Editing a minibinder against acyl carrier protein

The starting design was a 76-residue helical minibinder with this sequence: MESEEEREEREKRKKATEFIDYFMAVYYEIMRILKDRGGEEARERAKKFLRGILRDLVRRFNRDLDAVEVVIRLFQ

Its target was acyl carrier protein: MPETIEERVLKVIAKTQRIPVETVTPQSSFEELGIDSMDSINILFDLESEFEVEIDDEQARHIRYVHEMIAGVTKLLEAKEKASQES

Folding the sequences together gives this model.
Amino acid sequence: MPETIEERVLKVIAKTQRIPVETVTPQSSFEELGIDSMDSINILFDLESEFEVEIDDEQARHIRYVHEMIAGVTKLLEAKEKASQES
Amino acid sequence: MESEEEREEREKRKKATEFIDYFMAVYYEIMRILKDRGGEEARERAKKFLRGILRDLVRRFNRDLDAVEVVIRLFQ
Repeated sequence: MPETIEERVLKVIAKTQRIPVETVTPQSSFEELGIDSMDSINILFDLESEFEVEIDDEQARHIRYVHEMIAGVTKLLEAKEKASQES
Repeated sequence: MESEEEREEREKRKKATEFIDYFMAVYYEIMRILKDRGGEEARERAKKFLRGILRDLVRRFNRDLDAVEVVIRLFQ
């Protein structure tokens, strides 16, 4: 079965942080998961590689929750898909 | 209970995150200056360059925390 965007984001976070994917939920905060500033930057770059998008680091620096990352990636992919369809 | 090896790794990681935070502060200030003073081309080129360095730093530090001391010494 194809994985959802949410499932892929959770897996990237879990892999980057070297923690079980079951411990990462959309409601998790970065603080609760022990994600420091270097971790969050590394996760950002891993998400860019996974989804082949560019994530605005000025926008991303305010993210504190996993669901915010999921929403951001989803929005970027929807915009990318919409632009491709308008051609 | 934290082992001696775990404590040493935690301290190296703290130095790494402090260095990255310093880099980010410099990066944001450069972006702010270029937003006020420059064309979008110069800002985008600087952004791409600085993000490349940031990417290399965080990946190296995650791969090898001993590299943190080498990088910090080069900066001094």

The binder laid its first two helices against the target. From helix 1, Arg13 formed salt bridges with the target's Asp36 and Asp39, while Ala16, Ile20 and Met24 covered the target's Met38 and Ile41. From helix 2, Leu54, Val58 and Phe61 met the target's hydrophobic patch of Met38, Ile41 and Phe45, and Arg51 paired with its Glu48 and Asp57.

Nothing was measured in a lab: every structure and outcome was computed. Each round edited the best binder so far, called the parent.

Round 1. Computationally, the binder carrying Ala16Asp+Arg51Tyr+Leu54Val+Val58His bound far less favorably than the parent, and no reliable pose emerged. Tyrosine gave up Arg51's charge pairing with the target's Glu48 and Asp57, valine shortened a contact with its Ile41 and Phe45, and aspartate and histidine brought polar groups toward its Met38. Any of these could have contributed.

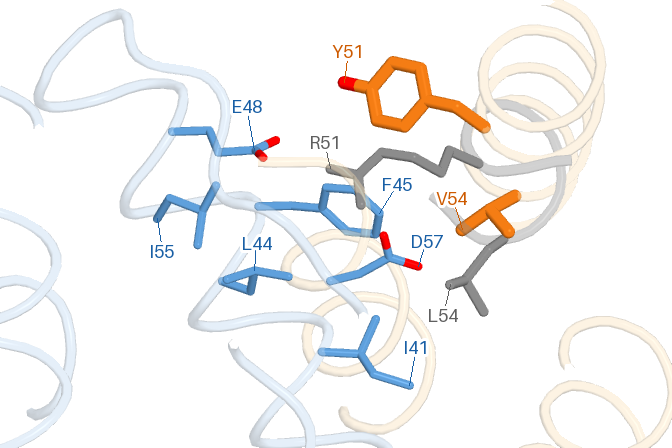
Arg51Tyr and Leu54Val laid onto the parent's pose near the target's Ile41, Phe45, Glu48 and Asp57, with old side chains gray, new ones orange and target residues blue. Each close-up shows one of several predicted models, with close polar atoms joined by dashes; the text counts only contacts that most of the models share.

Round 2. For Thr17Asn+Tyr28Ala+Arg51Lys+Arg55Asp, predicted binding showed a gain over the parent. Where threonine had only grazed the target, Asn17 hydrogen-bonded to its Asp36 and the backbone of its Ser37 and Met38. Lys51 kept the salt bridges and added a hydrogen bond to the target's Ile55 backbone. Ala28 largely withdrew from the target's Glu58 and Arg61, while Asp55 stayed against its Phe45. Elsewhere, binder Lys47 gained a salt bridge to target Asp56, and binder Arg59 lost one to target Asp46. The new hydrogen bonds plausibly helped, though no edit was isolated. This variant became the parent.

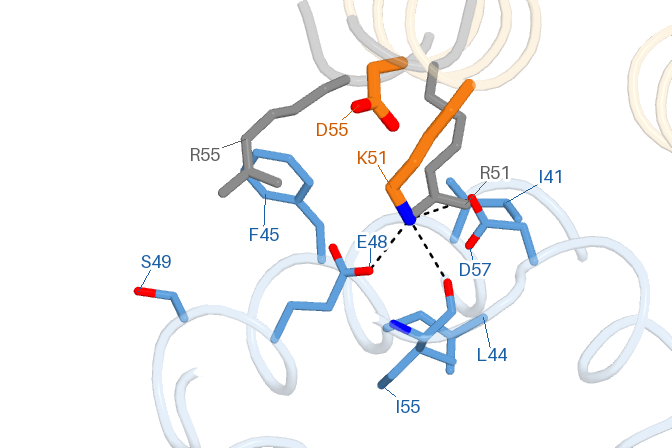
Arg51Lys and Arg55Asp beside the target's Phe45, Glu48, Ile55 and Asp57.

Round 3. Predicted binding by Ala28Leu+Asn62Asp trailed the parent's badly, with no dependable placement. Ala28 had lain just within reach of the target's Glu58 and Arg61, and Asn62 of its Met38 and Asn42. Such light contacts did not explain the loss, particularly as position 28 had once accommodated tyrosine. Added negative charge near an acidic target was one possibility.

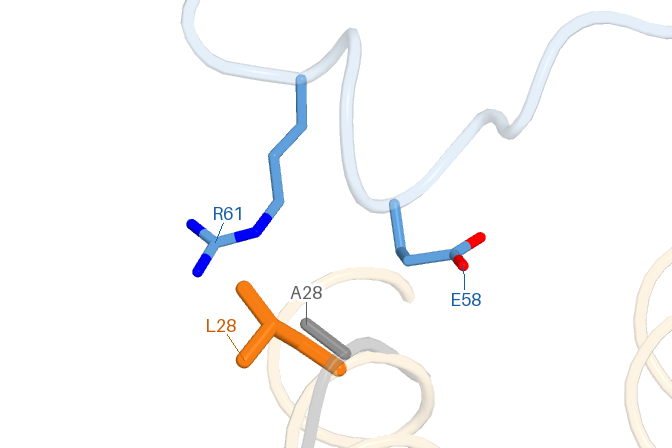
Ala28Leu laid onto the parent's pose by the target's Glu58 and Arg61.

Round 4. In the Leu54Phe+Val58Leu variant, modelled recognition of the target was much poorer than in the parent, and the pose was uncertain. Leu54 had rested against the target's Ile41 and Asp57, and Val58 against its Met38 and Ile41. Both replacements were hydrophobic, suggesting that shape also mattered around the target's Ile41.

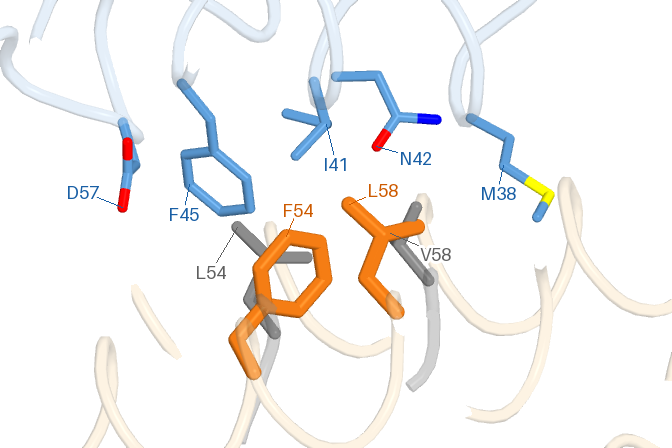
Leu54Phe and Val58Leu with the target's Met38, Ile41, Phe45 and Asp57.

Round 5. Computationally, Arg13Leu+Asp21Asn+Glu44Leu+Leu54Gln bound far worse than the parent and could not be placed reliably. Leucine could not replace Arg13's salt bridges to the target's Asp36 and Asp39, and glutamine put a polar amide beside its Ile41. Asp21's hydrogen bond to target Ser37 may also have changed. Any relief from removing Glu44, near the like-charged target Glu54, did not compensate.

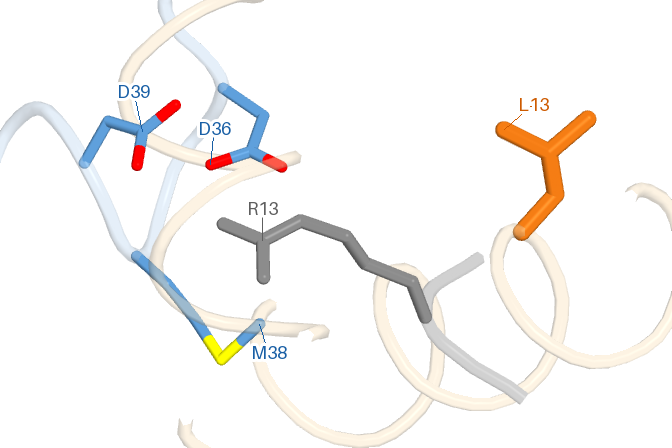
Arg13Leu laid onto the parent's pose near the target's Asp36, Met38 and Asp39.

Round 6. For Arg13Ile+Met31Asn, the predicted result was a large loss relative to the parent, without a trustworthy pose. Isoleucine again removed the positive charge facing the target's Asp36 and Asp39, and asparagine shortened the side chain that had leaned on its Glu58. The repeat pointed toward Arg13 without separating it from Met31.

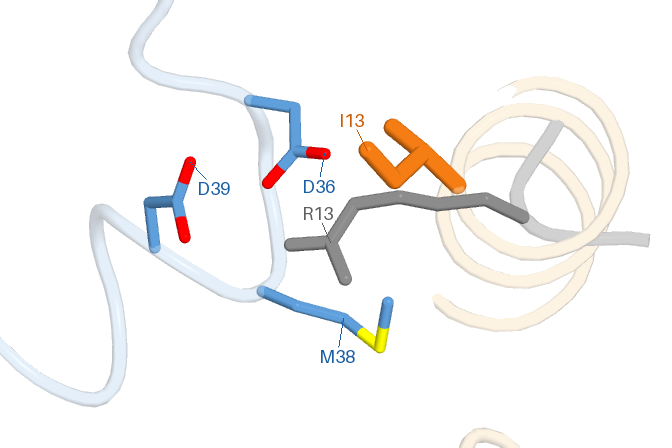
Arg13Ile laid onto the parent's pose near the target's Asp36, Met38 and Asp39.

Round 7. Modelled binding by Ala16Gly+Asn17Asp+Ala28Asn+Val58Phe fell far behind the parent's, leaving no settled pose. Aspartate replaced Asn17's hydrogen-bond donor with a negative charge beside the target's Asp36, a likely repulsion. Glycine removed a methyl group from against the target's Met38, and phenylalanine put a rigid ring where valine had met its Met38 and Ile41. Position 28 had little contact to lose.

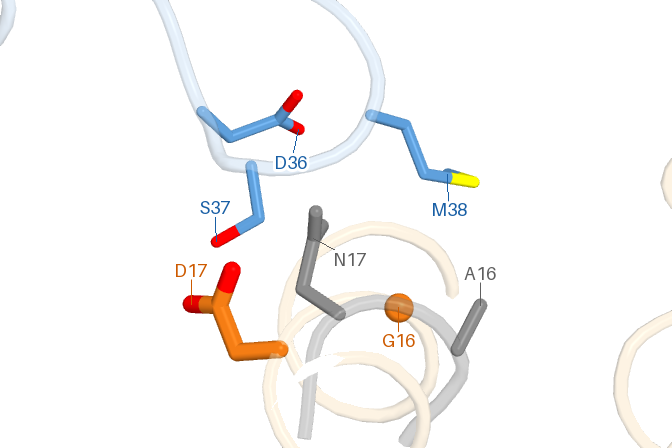
Asn17Asp and Ala16Gly laid onto the parent's pose at the target's Asp36, Ser37 and Met38.

Round 8. In the Asn17Gln+Lys47Glu variant, predicted recognition was far poorer than in the parent, and placement was unreliable. Glutamine kept the amide, but its extra carbon may have misaligned the hydrogen bonds to the target's Asp36 and nearby backbone. Glutamate reversed the charge that had paired with the target's Asp56.

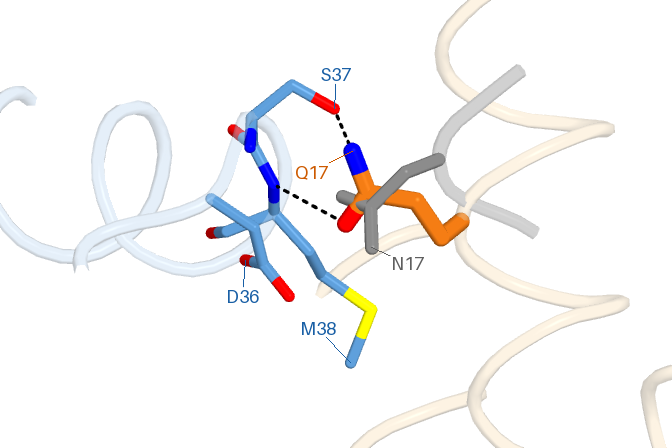
Asn17Gln beside the target's Asp36, Ser37 and Met38.

Round 9. Computationally, Glu44Tyr+Lys47Arg+Lys51Ala+Phe61Tyr compared very unfavorably with the parent and gave no credible pose. Alanine could supply neither Lys51's salt bridges to the target's Glu48 and Asp57 nor its backbone hydrogen bond, making it the leading suspect. Arg47 retained positive charge, Tyr44 removed a like charge near the target's Glu54, and Tyr61 added a hydroxyl to the ring that had touched its Met38.

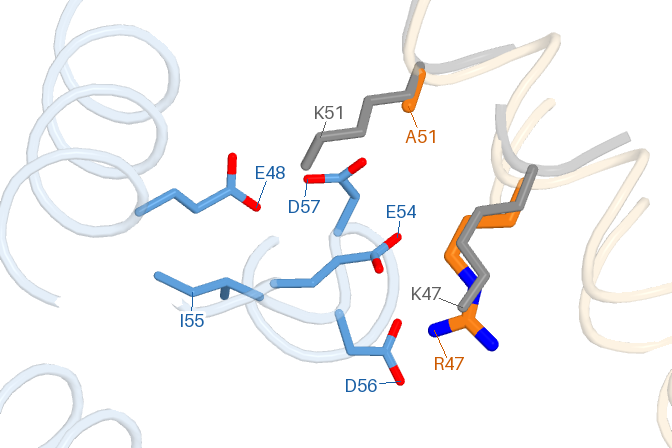
Lys47Arg and Lys51Ala among the target's Glu48, Glu54, Asp56 and Asp57.

Round 10. For Glu44Lys+Phe61Ile, predicted binding showed a loss relative to the parent. Lys44 ended the like-charge approach to the target's Glu54 but found no lasting partner. Ile61 still touched the target's Met38, although the binder's Asn17 and Val58 no longer nestled against it. Thinner coverage of that methionine may have outweighed new contacts from binder Val58 to target Phe45 and binder Asn62 to target Asn42.

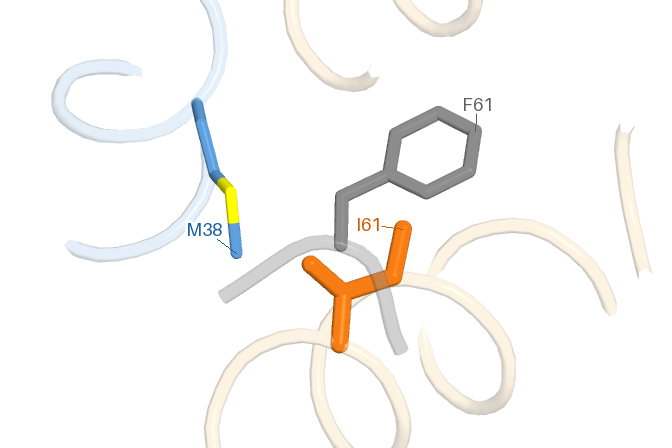
Phe61Ile against the target's Met38.

Round 11. Predicted binding by Ala16Pro+Asp21Leu+Glu44Asp+Val58Ala trailed the parent's by a wide margin, with the pose unresolved. Proline risked distorting helix 1 beside the target's Met38, leucine could not hydrogen-bond to its Ser37, and alanine offered less surface to its Met38 and Ile41. Asp44 retained the negative charge of its predecessor.

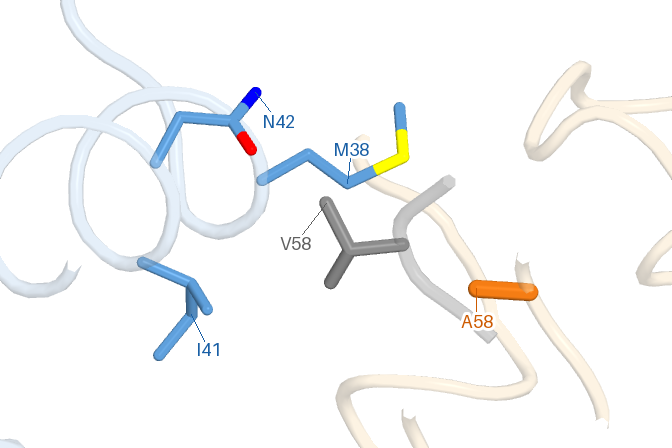
Val58Ala laid onto the parent's pose by the target's Met38, Ile41 and Asn42.

Round 12. In the Leu54Trp+Phe61Val variant, computed recognition was much weaker than in the parent, and no firm pose was found. Tryptophan may have crowded the space leucine had filled against the target's Ile41 and Asp57, while valine offered its Met38 less cover than phenylalanine.

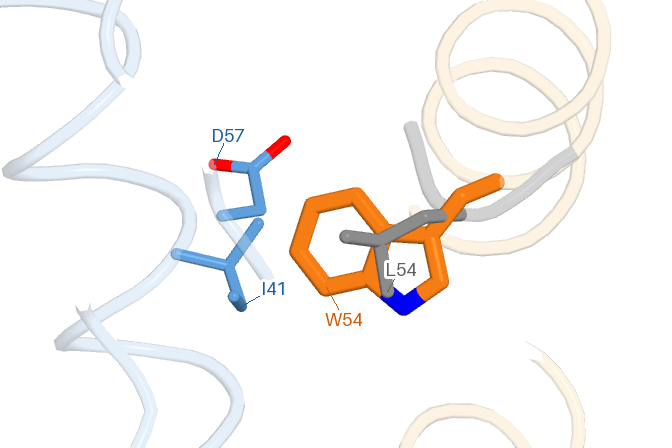
Leu54Trp laid onto the parent's pose by the target's Ile41 and Asp57.

Round 13. Computationally, Arg13Phe+Ile20Thr+Ala28Gln+Lys51His bound far less well than the parent, without a dependable orientation. Phenylalanine and mostly neutral histidine stripped positive charge from opposite the target's Asp36 and Asp39 and its Glu48 and Asp57, respectively. That seemed a likelier cause than replacing Ile20 and Ala28, which had only brushed the target.

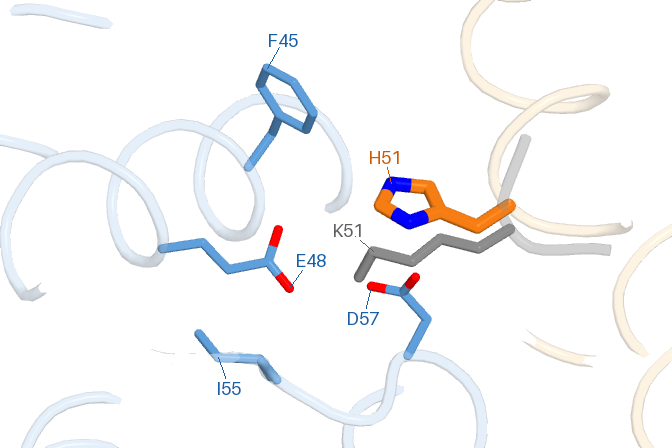
Lys51His laid onto the parent's pose near the target's Glu48, Ile55 and Asp57.

Round 14. For Lys47Asn+Asp55Glu, the prediction was rough parity with the parent. Asn47 lost the salt bridge to the target's Asp56 and scarcely reached it, while Glu55 lay against its Phe45 as aspartate had. Binder Glu44 also no longer approached target Glu54. The salt bridge appeared dispensable, at least in this combination. Neither edit was carried forward.

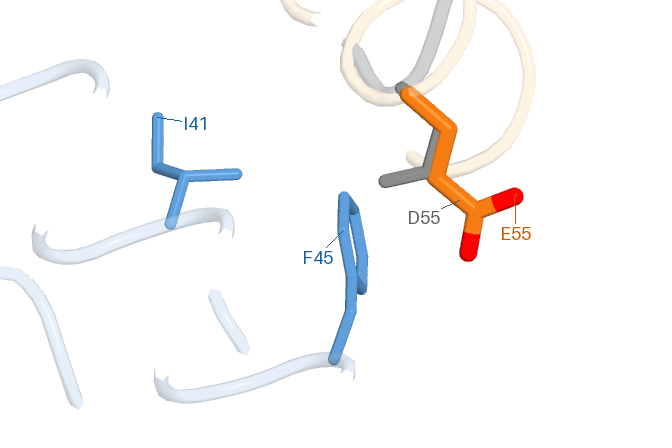
Asp55Glu beside the target's Ile41 and Phe45.

Round 15. Predicted binding by Ala42Leu+Val58Arg surpassed the parent's. Arg58 gave up valine's contact with the target's Met38 but lay along its Ile41 and Phe45 and hydrogen-bonded to its Asn42. A flexible hydrocarbon stem ending in hydrogen-bond donors plausibly suited this boundary between nonpolar and polar surface. Binder Asn62 also gained a hydrogen bond to target Asn42, and binder Met24 reached target Ile41. Position 42 of the binder made no stable target contact before or after, though an indirect contribution remained possible. This variant became the parent.

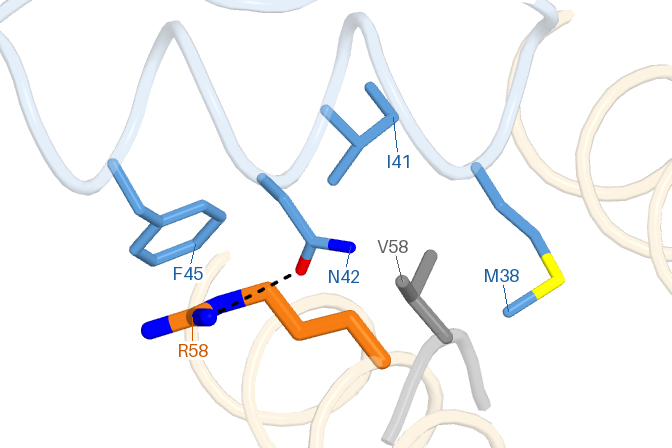
Val58Arg with the target's Met38, Ile41, Asn42 and Phe45.

Round 16. In the Met24Asn+Leu54Asn+Asp55Glu+Leu65Phe variant, predicted recognition was far poorer than in the parent, with no reliable placement. The asparagines replaced hydrophobic side chains that had covered the target's Ile41, probably weakening the center of the interface. Phenylalanine enlarged a helix 3 residue touching the target's Met38. Asp55Glu, tolerated in round 14, was a less likely cause.

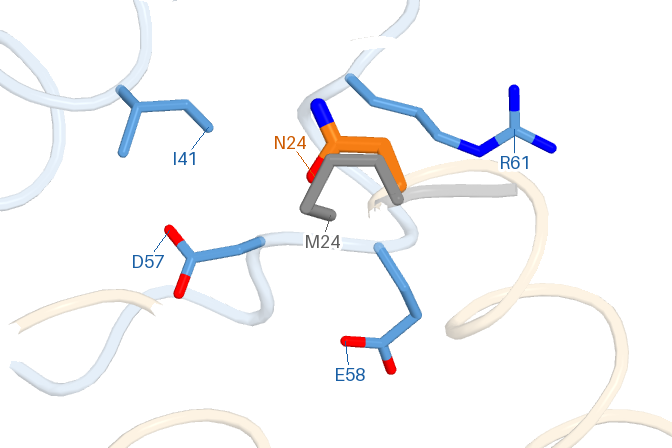
Met24Asn laid onto the parent's pose near the target's Ile41, Asp57, Glu58 and Arg61.

Round 17. Computationally, Asn62His+Leu65Ile bound much less favorably than the parent, and its pose was doubtful. Histidine may not have reproduced Asn62's hydrogen bond to the target's Asn42, and isoleucine moved the branch point of the side chain meeting its Met38. The size of the loss suggested a tight fit here, though either edit could have been responsible.

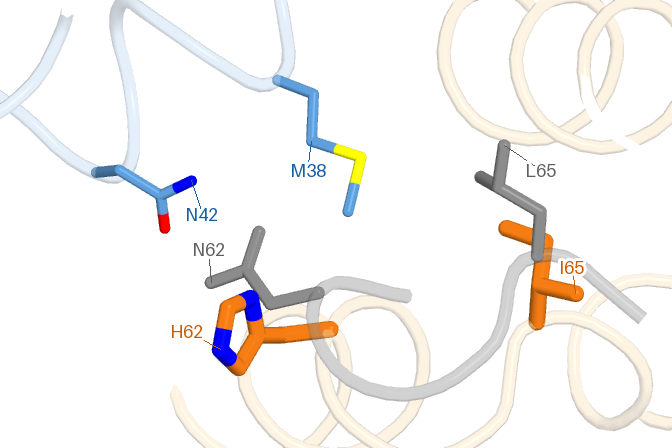
Asn62His and Leu65Ile beside the target's Met38 and Asn42.

Round 18. For Tyr27Leu+Arg63Glu, predicted binding showed a large loss relative to the parent. Leu27 only skimmed the target's Glu58, against which tyrosine had rested, and position 63 had no persistent target contact either way. Binder Lys47 lost its salt bridge to target Asp56, and binder Leu65 left target Met38. These modest changes did not fully explain the drop, although the charge reversal may have reduced attraction to the acidic target.

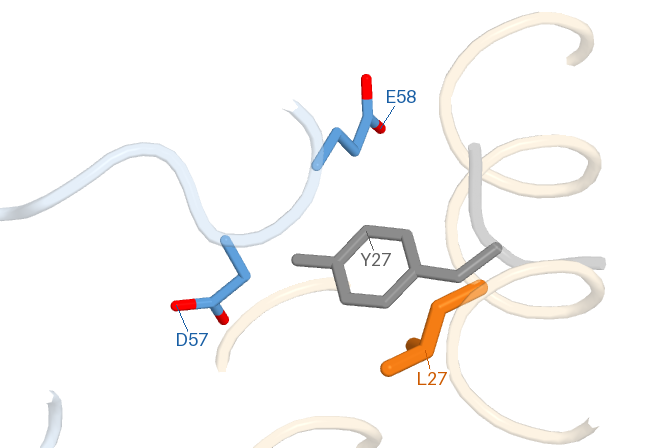
Tyr27Leu near the target's Asp57 and Glu58.

The best design overall was the round 15 variant, carrying Thr17Asn+Tyr28Ala+Ala42Leu+Arg51Lys+Arg55Asp+Val58Arg. It was predicted to bind far better than the start, with a confidently modelled interface. Its sequence was: MESEEEREEREKRKKANEFIDYFMAVYAEIMRILKDRGGEELRERAKKFLKGILDDLRRRFNRDLDAVEVVIRLFQ

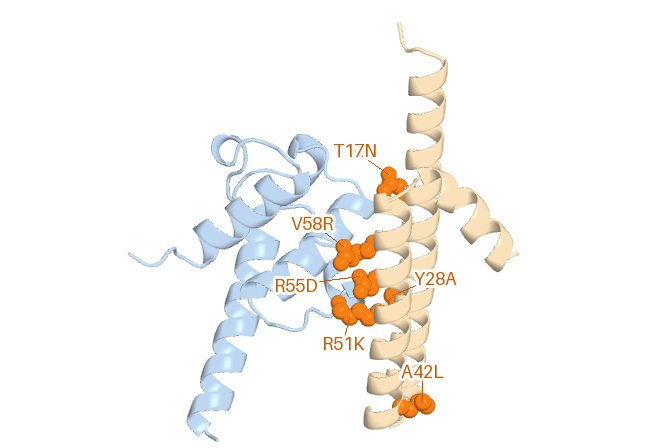
The final complex, with the target pale blue, the binder pale orange and side chains that differ from the start as orange spheres.

Because edits always came in groups, the preferences at individual positions remained inferences. The predictions favored a closely fitted hydrophobic center: binder Met24 and Leu54 over the target's Ile41, Leu54 also meeting its Phe45, and binder Ala16, Phe61 and Leu65 around its Met38. They favored positive charge on either side, with binder Arg13 facing the target's Asp36 and Asp39, and binder Lys51 facing its Glu48 and Asp57. Hydrogen bonds completed the fit, from binder Asn17 and Asp21 around the target's Asp36 and Ser37, and from binder Arg58 and Asn62 to its Asn42. Binder positions 47 and 55 appeared more forgiving.

The predictions disfavored variants that removed the positive charge at binder position 13 or 51, made Leu54 smaller, aromatic or polar, or shrank Phe61. Variants that changed the length or charge of Asn17, or replaced Tyr27 or Asn62, also fared poorly. At binder position 58, they favored a long side chain able both to cover hydrophobic surface and to donate a hydrogen bond, rather than hydrophobic bulk alone.